# Side-chain changes in a minibinder against ribosomal protein eL31

How does a small helical protein grip a surface that is partly greasy and partly charged? This site on large ribosomal subunit protein eL31, from Methanosphaerula palustris, sets nonpolar side chains and an exposed strand backbone among arginines and lysines. All structures and shifts in binding described here come from computation, and none has been measured.

Target sequence: MVEKMNEQIYIIPLRDVKRSPRWKRSNTAMKDIRAFLAKHMKSEDVKLDASINEKVWERGSEKPPRKIRVRAMKFDDGQVQAELAQE

Starting binder, 64 residues: EPYDASEADPFSDLERDYAKIFAGAVEDGMDREDYELMIEVLNHDNFSPEARDFIERLMAKFNQ

Folding the sequences together gives this model.
Amino acid sequence: MVEKMNEQIYIIPLRDVKRSPRWKRSNTAMKDIRAFLAKHMKSEDVKLDASINEKVWERGSEKPPRKIRVRAMKFDDGQVQAELAQE
Amino acid sequence: EPYDASEADPFSDLERDYAKIFAGAVEDGMDREDYELMIEVLNHDNFSPEARDFIERLMAKFNQ
């Protein structure tokens, strides 16, 4: 039986994408979200829901949001699942 | 940068990541959205007194 071990809402600042070339900033944002969650939820197995991808890419590759609020849930098999926390 | 976290840093990993991001925002030229984000983060997470003080000192630079 796989149980949710903990759940946390994170506000992830994405300002650092500005250090990447403009055309790849949304890709960098997705990478930064995954890295943030992997580090702070202590898991290498992070699944981001489509809602996160849709929010990050909604203005194209050059204009990710400045922050994203995500709900991340860690399960006892070590997997982290994350979804957009705002409606 | 004079900040050195190698030996005696009281910050958790989360607090350190926020501190680094927000210090970079101040260095790059903080705008009102950066300022409001710092407020939002401080109100959302439980920061240690040391980390809260550090971030609040960064926020004070917005009006300077």
């Amino acid at each position: 039986m796989v149980e949710k071990m903990n759940e946390q809402i994170y506000i992830i600042p994405l300002r650092d994408v500005k250090r990447s070339p403009r055309w790849k900033r949304s890709n960098t944002a997705m990478k930064d979200i995954r890295a943030f969650l992997a580090k702070h939820m202590k898991s290498e197995d992070v699944k981001l829901d489509a809602s996160i991808n849709e929010k990050v890419w909604e203005r194209g590759s050059e204009k990710p949001p400045r922050k994203i609020r995500v709900r991340a849930m860690k399960f006892d098999d070590g997997q982290v699942q994350a979804e957009l926390a705002q409606e | 940068e004079p900040y050195d976290a190698s030996e005696a840093d009281p910050f958790s990993d989360l607090e350190r990541d926020y501190a680094k991001i927000f210090a970079g925002a101040v260095e790059d030229g903080m705008d009102r959205e950066d300022y409001e984000l710092m407020i939002e983060v401080l109100n959302h997470d439980n920061f240690s007194p040391e980390a809260r003080d550090f971030i609040e000192r960064l926020m004070a630079k917005f009006n300077q």

The binder meets the target mainly through helices 1 and 2. Each step is made on, and compared with, the current lead, initially the starting binder.

## L14H/Y18F/G29I

What does L14H/Y18F/G29I do in helix 1 and the following loop?

Computed binding goes down sharply, and the starting binder stays. Binder Leu14 rests against target Tyr10, Phe36 and His40, binder Tyr18 hydrogen-bonds to the target's Ile11 backbone, and binder Gly29 grazes target Arg15. The variant cannot be placed reliably. Lost nonpolar contact, the missing hydroxyl or a crowded loop could each be responsible.

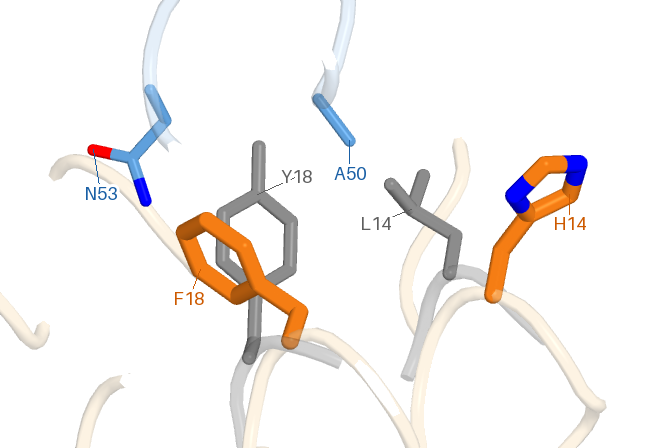
Y18F and L14H near target Ala50 and Asn53, with the old binder laid onto the new pose, old side chains gray, new ones orange and target residues blue. Throughout, dashed lines are the polar contacts of just the one model drawn; the description keeps to bonds found in a majority of the models.

## I21R

What if I21R puts a long, positive side chain in helix 1?

The variant is predicted to bind far more tightly and becomes the current lead. Binder Ile21 touches only target Pro13. Arginine keeps that contact, hydrogen-bonds to the proline's backbone, lies against target Phe36 and forms a salt bridge with target Asp32. Its nonpolar stem and polar tip probably suit this mixed patch, outweighing the lost bridge from binder Asp17 to target Lys39.

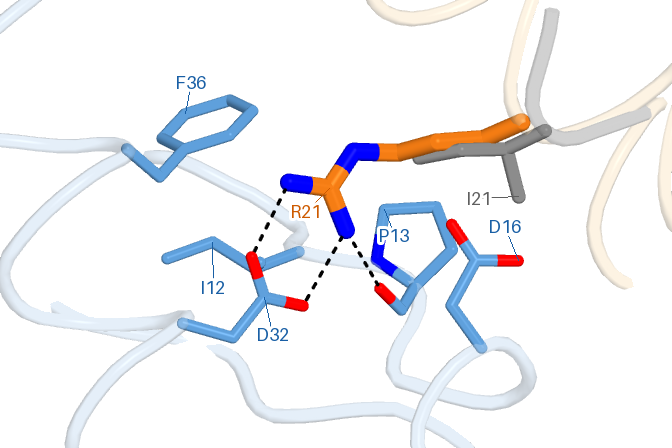
I21R with target Pro13, Asp32 and Phe36.

## A25V

Does A25V, adding bulk to helix 1, matter?

It is predicted to be neutral and is not kept. Valine sits against target Arg15, which alanine only brushes, but binder Asp28, Gly29 and Asp34 lose contacts with that arginine. The gain and losses may cancel.

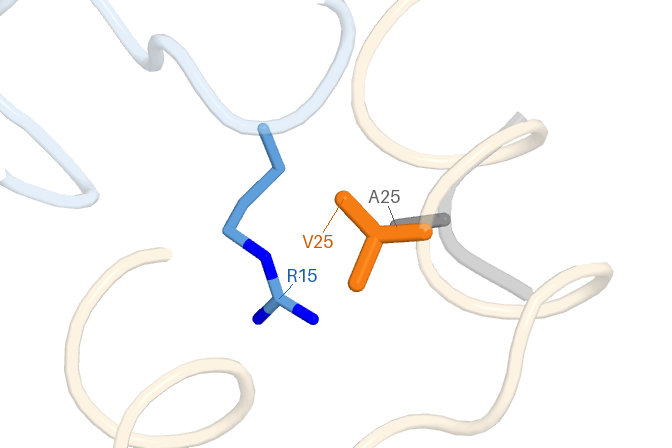
A25V beside target Arg15.

## R21F/D28E/E56R

How does R21F/D28E/E56R fare?

It is expected to be a much weaker binder, so the current lead stands. Phenylalanine cannot supply the polar bonds of binder Arg21, and glutamate lengthens the acid that pairs with target Arg15 and Arg19. Binder position 56, in helix 3, has no lasting contact beforehand. With no dependable model of the new complex, the cause stays uncertain.

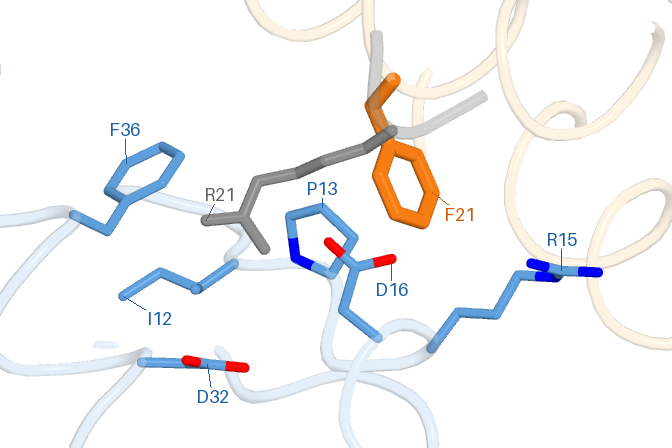
R21F with target Pro13, Arg15, Asp32 and Phe36.

## R21S/G24D

What comes of R21S/G24D in helix 1?

The pair is predicted to be strongly deleterious and is dropped. Serine still touches target Pro13 but gives up the backbone hydrogen bond and the reach to target Asp32 and Phe36. Binder Asp24 finds no partner, where glycine skims target Arg19. Shortening residue 21 is the likelier cause, though it is not tested alone.

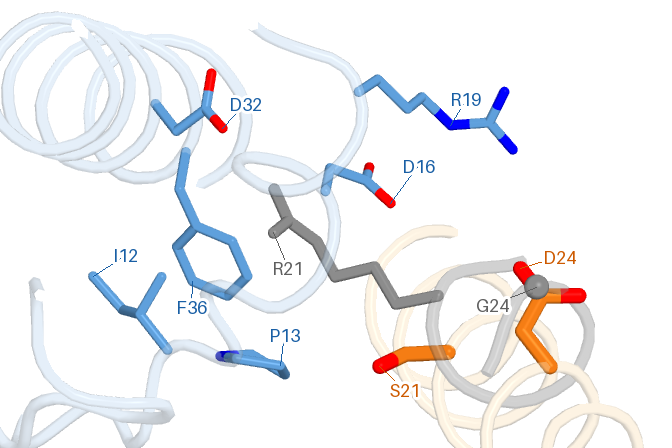
R21S and G24D with target Pro13, Arg19, Asp32 and Phe36.

## H44L

What happens when H44L makes helix 2 more hydrophobic?

Computed binding falls steeply, and histidine stays. Binder His44 lies over target Ile9 and Ile11, and with leucine the binder has no convincing placement. Leucine would seem to suit such neighbours, so the ring's flat shape or polarity may matter: in the starting complex it also hydrogen-bonds to the target's Ile9 backbone.

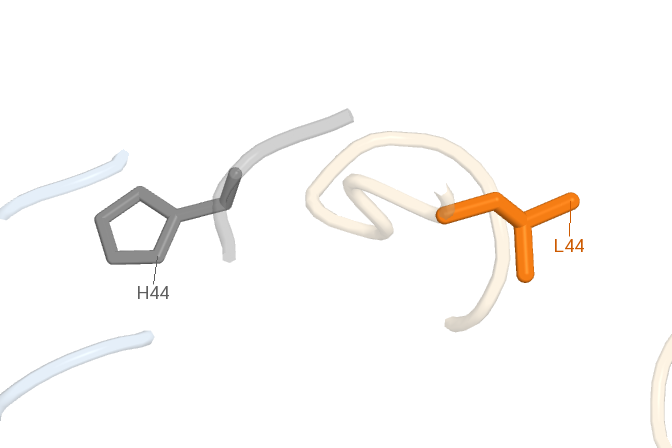
H44L, with the old binder laid onto the new pose.

## R21A/I39R/N46S

What is the effect of R21A/I39R/N46S?

It is expected to hurt greatly and is not kept. Binder Ala21 hardly reaches target Pro13 and loses arginine's other contacts, while binder Asp17 and Tyr18 come away from target Phe36. Binder positions 39 and 46 make no regular contact before or after, which suggests position 21 as the cause.

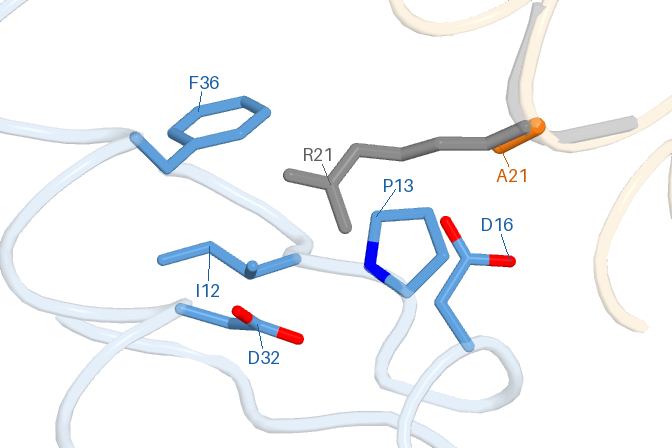
R21A with target Pro13, Asp32 and Phe36.

## D13E/D45Y/E50A

How does the binder respond to D13E/D45Y/E50A?

Computed binding goes up, making this the current lead. In helix 1, binder Asp13 only grazes target His40, whereas the longer glutamate lies along target Lys39 and pairs with target Lys42. Binder loop position 45, previously unengaged, now sets a tyrosine against target Tyr10 and hydrogen-bonds to the target's Ile11 backbone. Binder position 50 stays off the interface. Either new foothold could explain the gain.

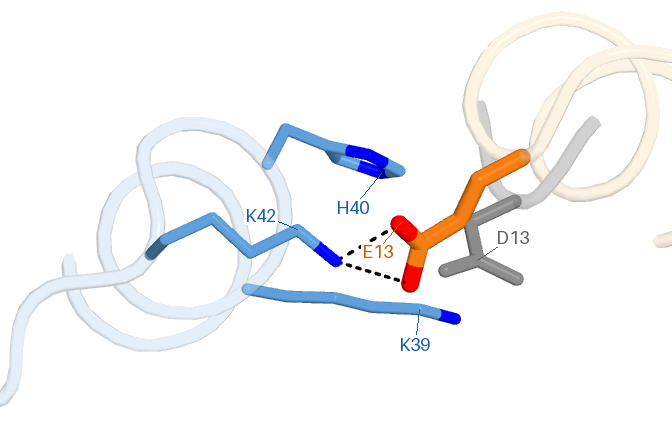
D13E with target Lys39, His40 and Lys42.

## K61V

What does K61V do in helix 3?

Computed binding is about level, and lysine is retained. Neither side chain engages the target. The salt bridges from binder Arg21 to target Asp32 and from binder Asp28 to target Arg19 drop out, apparently at little cost.

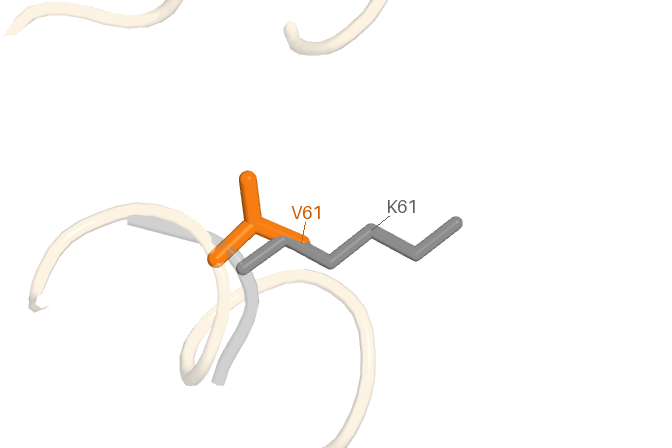
K61V, with no target residue close enough to draw.

## I39A/P49E

And I39A/P49E, in helices 2 and 3?

The pair is predicted to be neutral and is not carried forward. Both positions lack a lasting target contact before and after. Binder Leu14 leaves target Tyr10, and binder Arg21 again loses target Asp32, suggesting that this bridge is only part of what arginine offers.

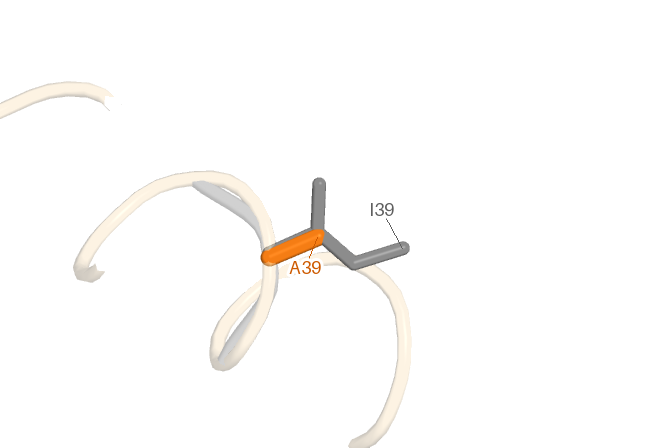
I39A, with no target residue in drawing range.

## E13M/Y18R/E33T

What follows from E13M/Y18R/E33T?

The variant is predicted to bind far more weakly and is set aside. It removes the acids that pair with target Lys42 and Arg66, and puts a positive charge where binder Tyr18 covers target Pro13 and Phe36. All of this plausibly suits a basic site poorly, but no trustworthy arrangement emerges to separate the effects.

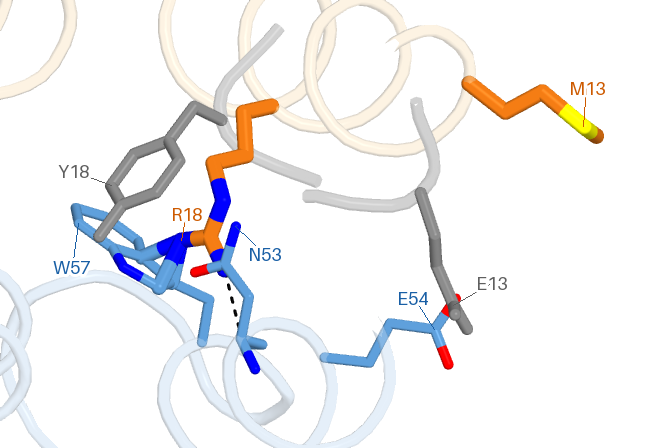
Y18R and E13M near target Asn53, Glu54 and Trp57, with the old binder laid onto the new pose.

## L37D

What if L37D adds an acid to helix 2?

The change is expected to hurt, so leucine remains. Binder Leu37 nestles against target Pro13 and Lys67. Aspartate trades that packing for a salt bridge with the lysine, which probably does not repay the lost nonpolar contact and the cost of stripping water from a charge.

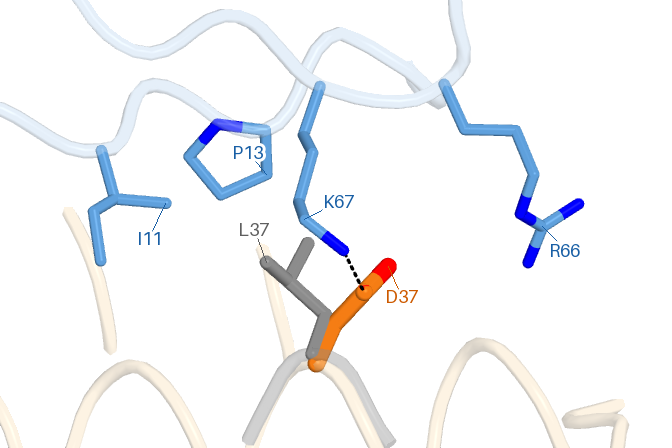
L37D with target Ile11, Pro13, Arg66 and Lys67.

## E13D/R21V/A25I

How does E13D/R21V/A25I, all in helix 1, compare?

It is expected to be a weaker binder and is dropped. Binder Asp13 no longer pairs with target Lys42, and Val21 keeps only packing against target Pro13. Binder Ile25 touches target Arg15 as alanine does, but binder Asp28 and Gly29 lose their bonds to that arginine. Any of these losses may contribute.

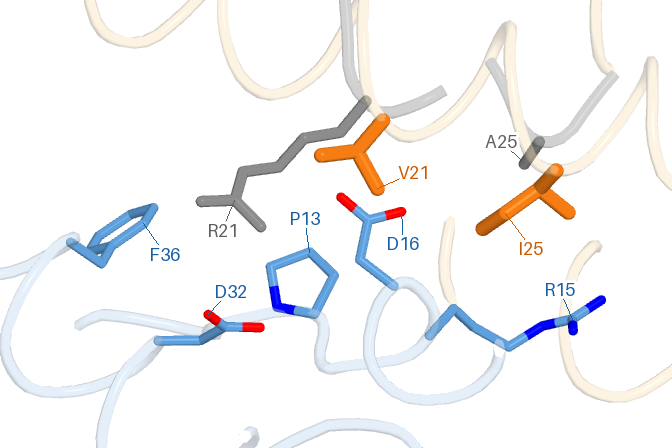
R21V and A25I with target Pro13, Arg15, Asp32 and Phe36.

## E1Q/I39A

What about E1Q/I39A, at the N-terminus and in helix 2?

The variant is predicted to bind slightly more tightly and becomes the current lead. Neither position engages the target before or after, so the contacts do not explain this small gain.

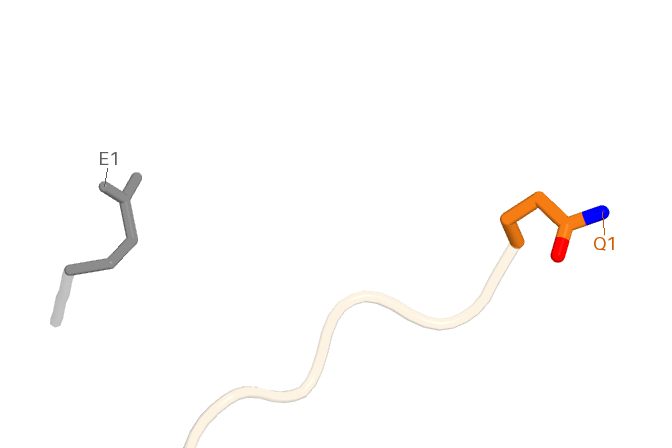
E1Q, with the old binder laid onto the new pose.

## E13D/R21F

Where does E13D/R21F leave the binder?

Computed binding goes down, and neither change is kept. Binder Phe21 lies against target Pro13, Arg15 and Asp16, but cannot bond to the target's Pro13 backbone or Asp32. Binder Asp13 gives up target Lys39 and Lys42. The ring's added packing seems too little to offset these losses.

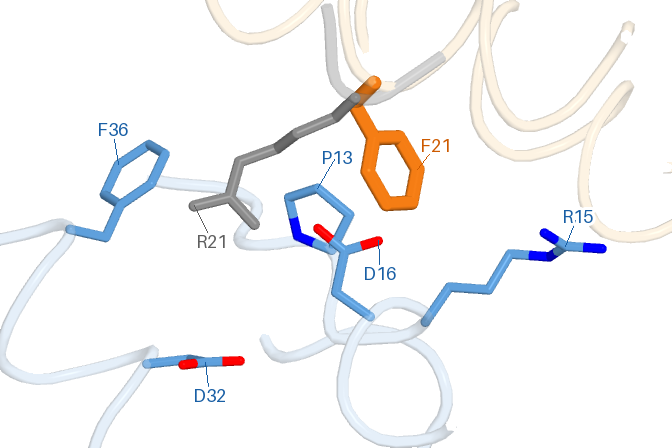
R21F with target Pro13, Arg15, Asp16 and Asp32.

## E13Y

What does an aromatic ring do in E13Y?

It is predicted to be slightly deleterious, so glutamate stays. Tyrosine keeps contact with target Lys39 and adds target His40, but forfeits the salt bridge to target Lys42. Binder Arg21 also parts from target Asp32. The packing, and a regained bridge from binder Asp17 to target Lys39, may soften the loss.

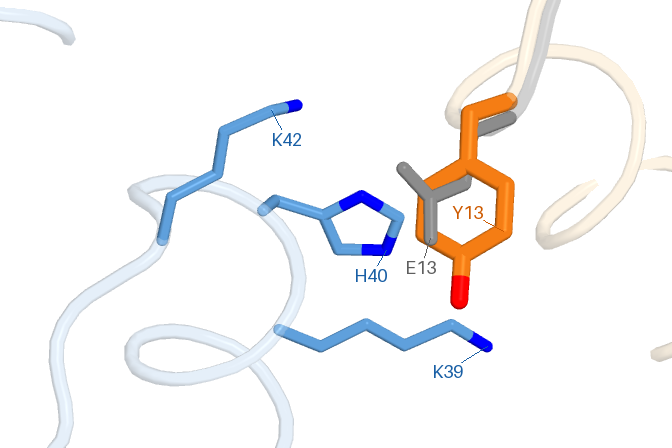
E13Y with target Lys39, His40 and Lys42.

## R21D/A25I/K61V

How does R21D/A25I/K61V turn out?

It is predicted to bind more weakly, leaving the current lead in place. Binder Asp21 loses arginine's contacts and sits near target Asp16, where like charges probably repel. Binder Ile25 still touches target Arg15, while binder Asp28 and Gly29 again let go of it. Binder position 61 remains unengaged, so the helix 1 changes are the likelier causes.

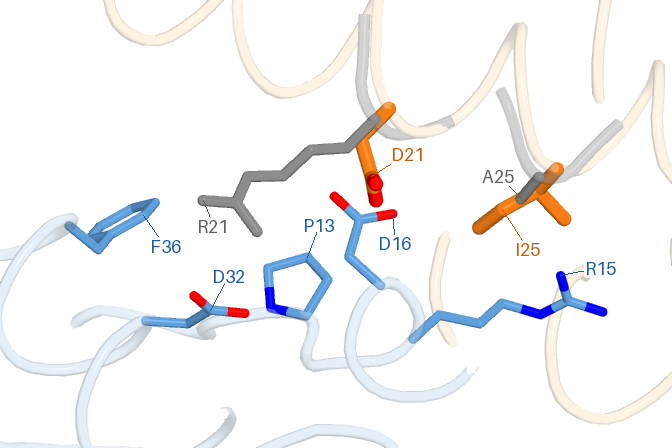
R21D and A25I with target Pro13, Arg15, Asp16 and Asp32.

## E1Q/D13E/I21R/I39A/D45Y/E50A

Which design ranks highest overall?

The one carrying E1Q/D13E/I21R/I39A/D45Y/E50A, which has a confidently modelled interface and is predicted to bind far more tightly than the starting binder.

Final sequence: QPYDASEADPFSELERDYAKRFAGAVEDGMDREDYELMAEVLNHYNFSPAARDFIERLMAKFNQ

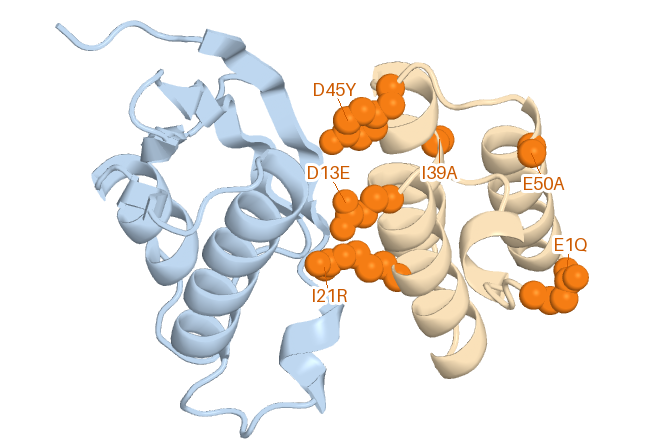
The whole final complex, target pale blue and binder pale orange, with side chains that differ from the start as orange spheres.

What does this target want from a binder?

The predictions most clearly favor arginine at binder position 21, where it both covers target Pro13 and bonds to its backbone, within reach of target Asp32. Every variant replacing it has lower computed binding, although each carries other changes too.

Over the target's strand and neighbouring helix, they favor nonpolar packing from binder Leu14, Phe22, Leu37 and Val41, together with rings that also hydrogen-bond to the strand's backbone: binder Tyr18, His44 and Tyr45. Of these, only positions 37 and 44 are tested singly.

Around that centre they favor acids facing the target's lysines and arginines: binder Glu13, Asp28, Asp31, Glu33, Asp34 and Glu40. Alanine suffices at binder position 25, where larger branched residues coincide with lost bonds to target Arg15. The predictions argue against aspartate at binder position 37, leucine at 44, and a short, acidic or purely nonpolar side chain at 21.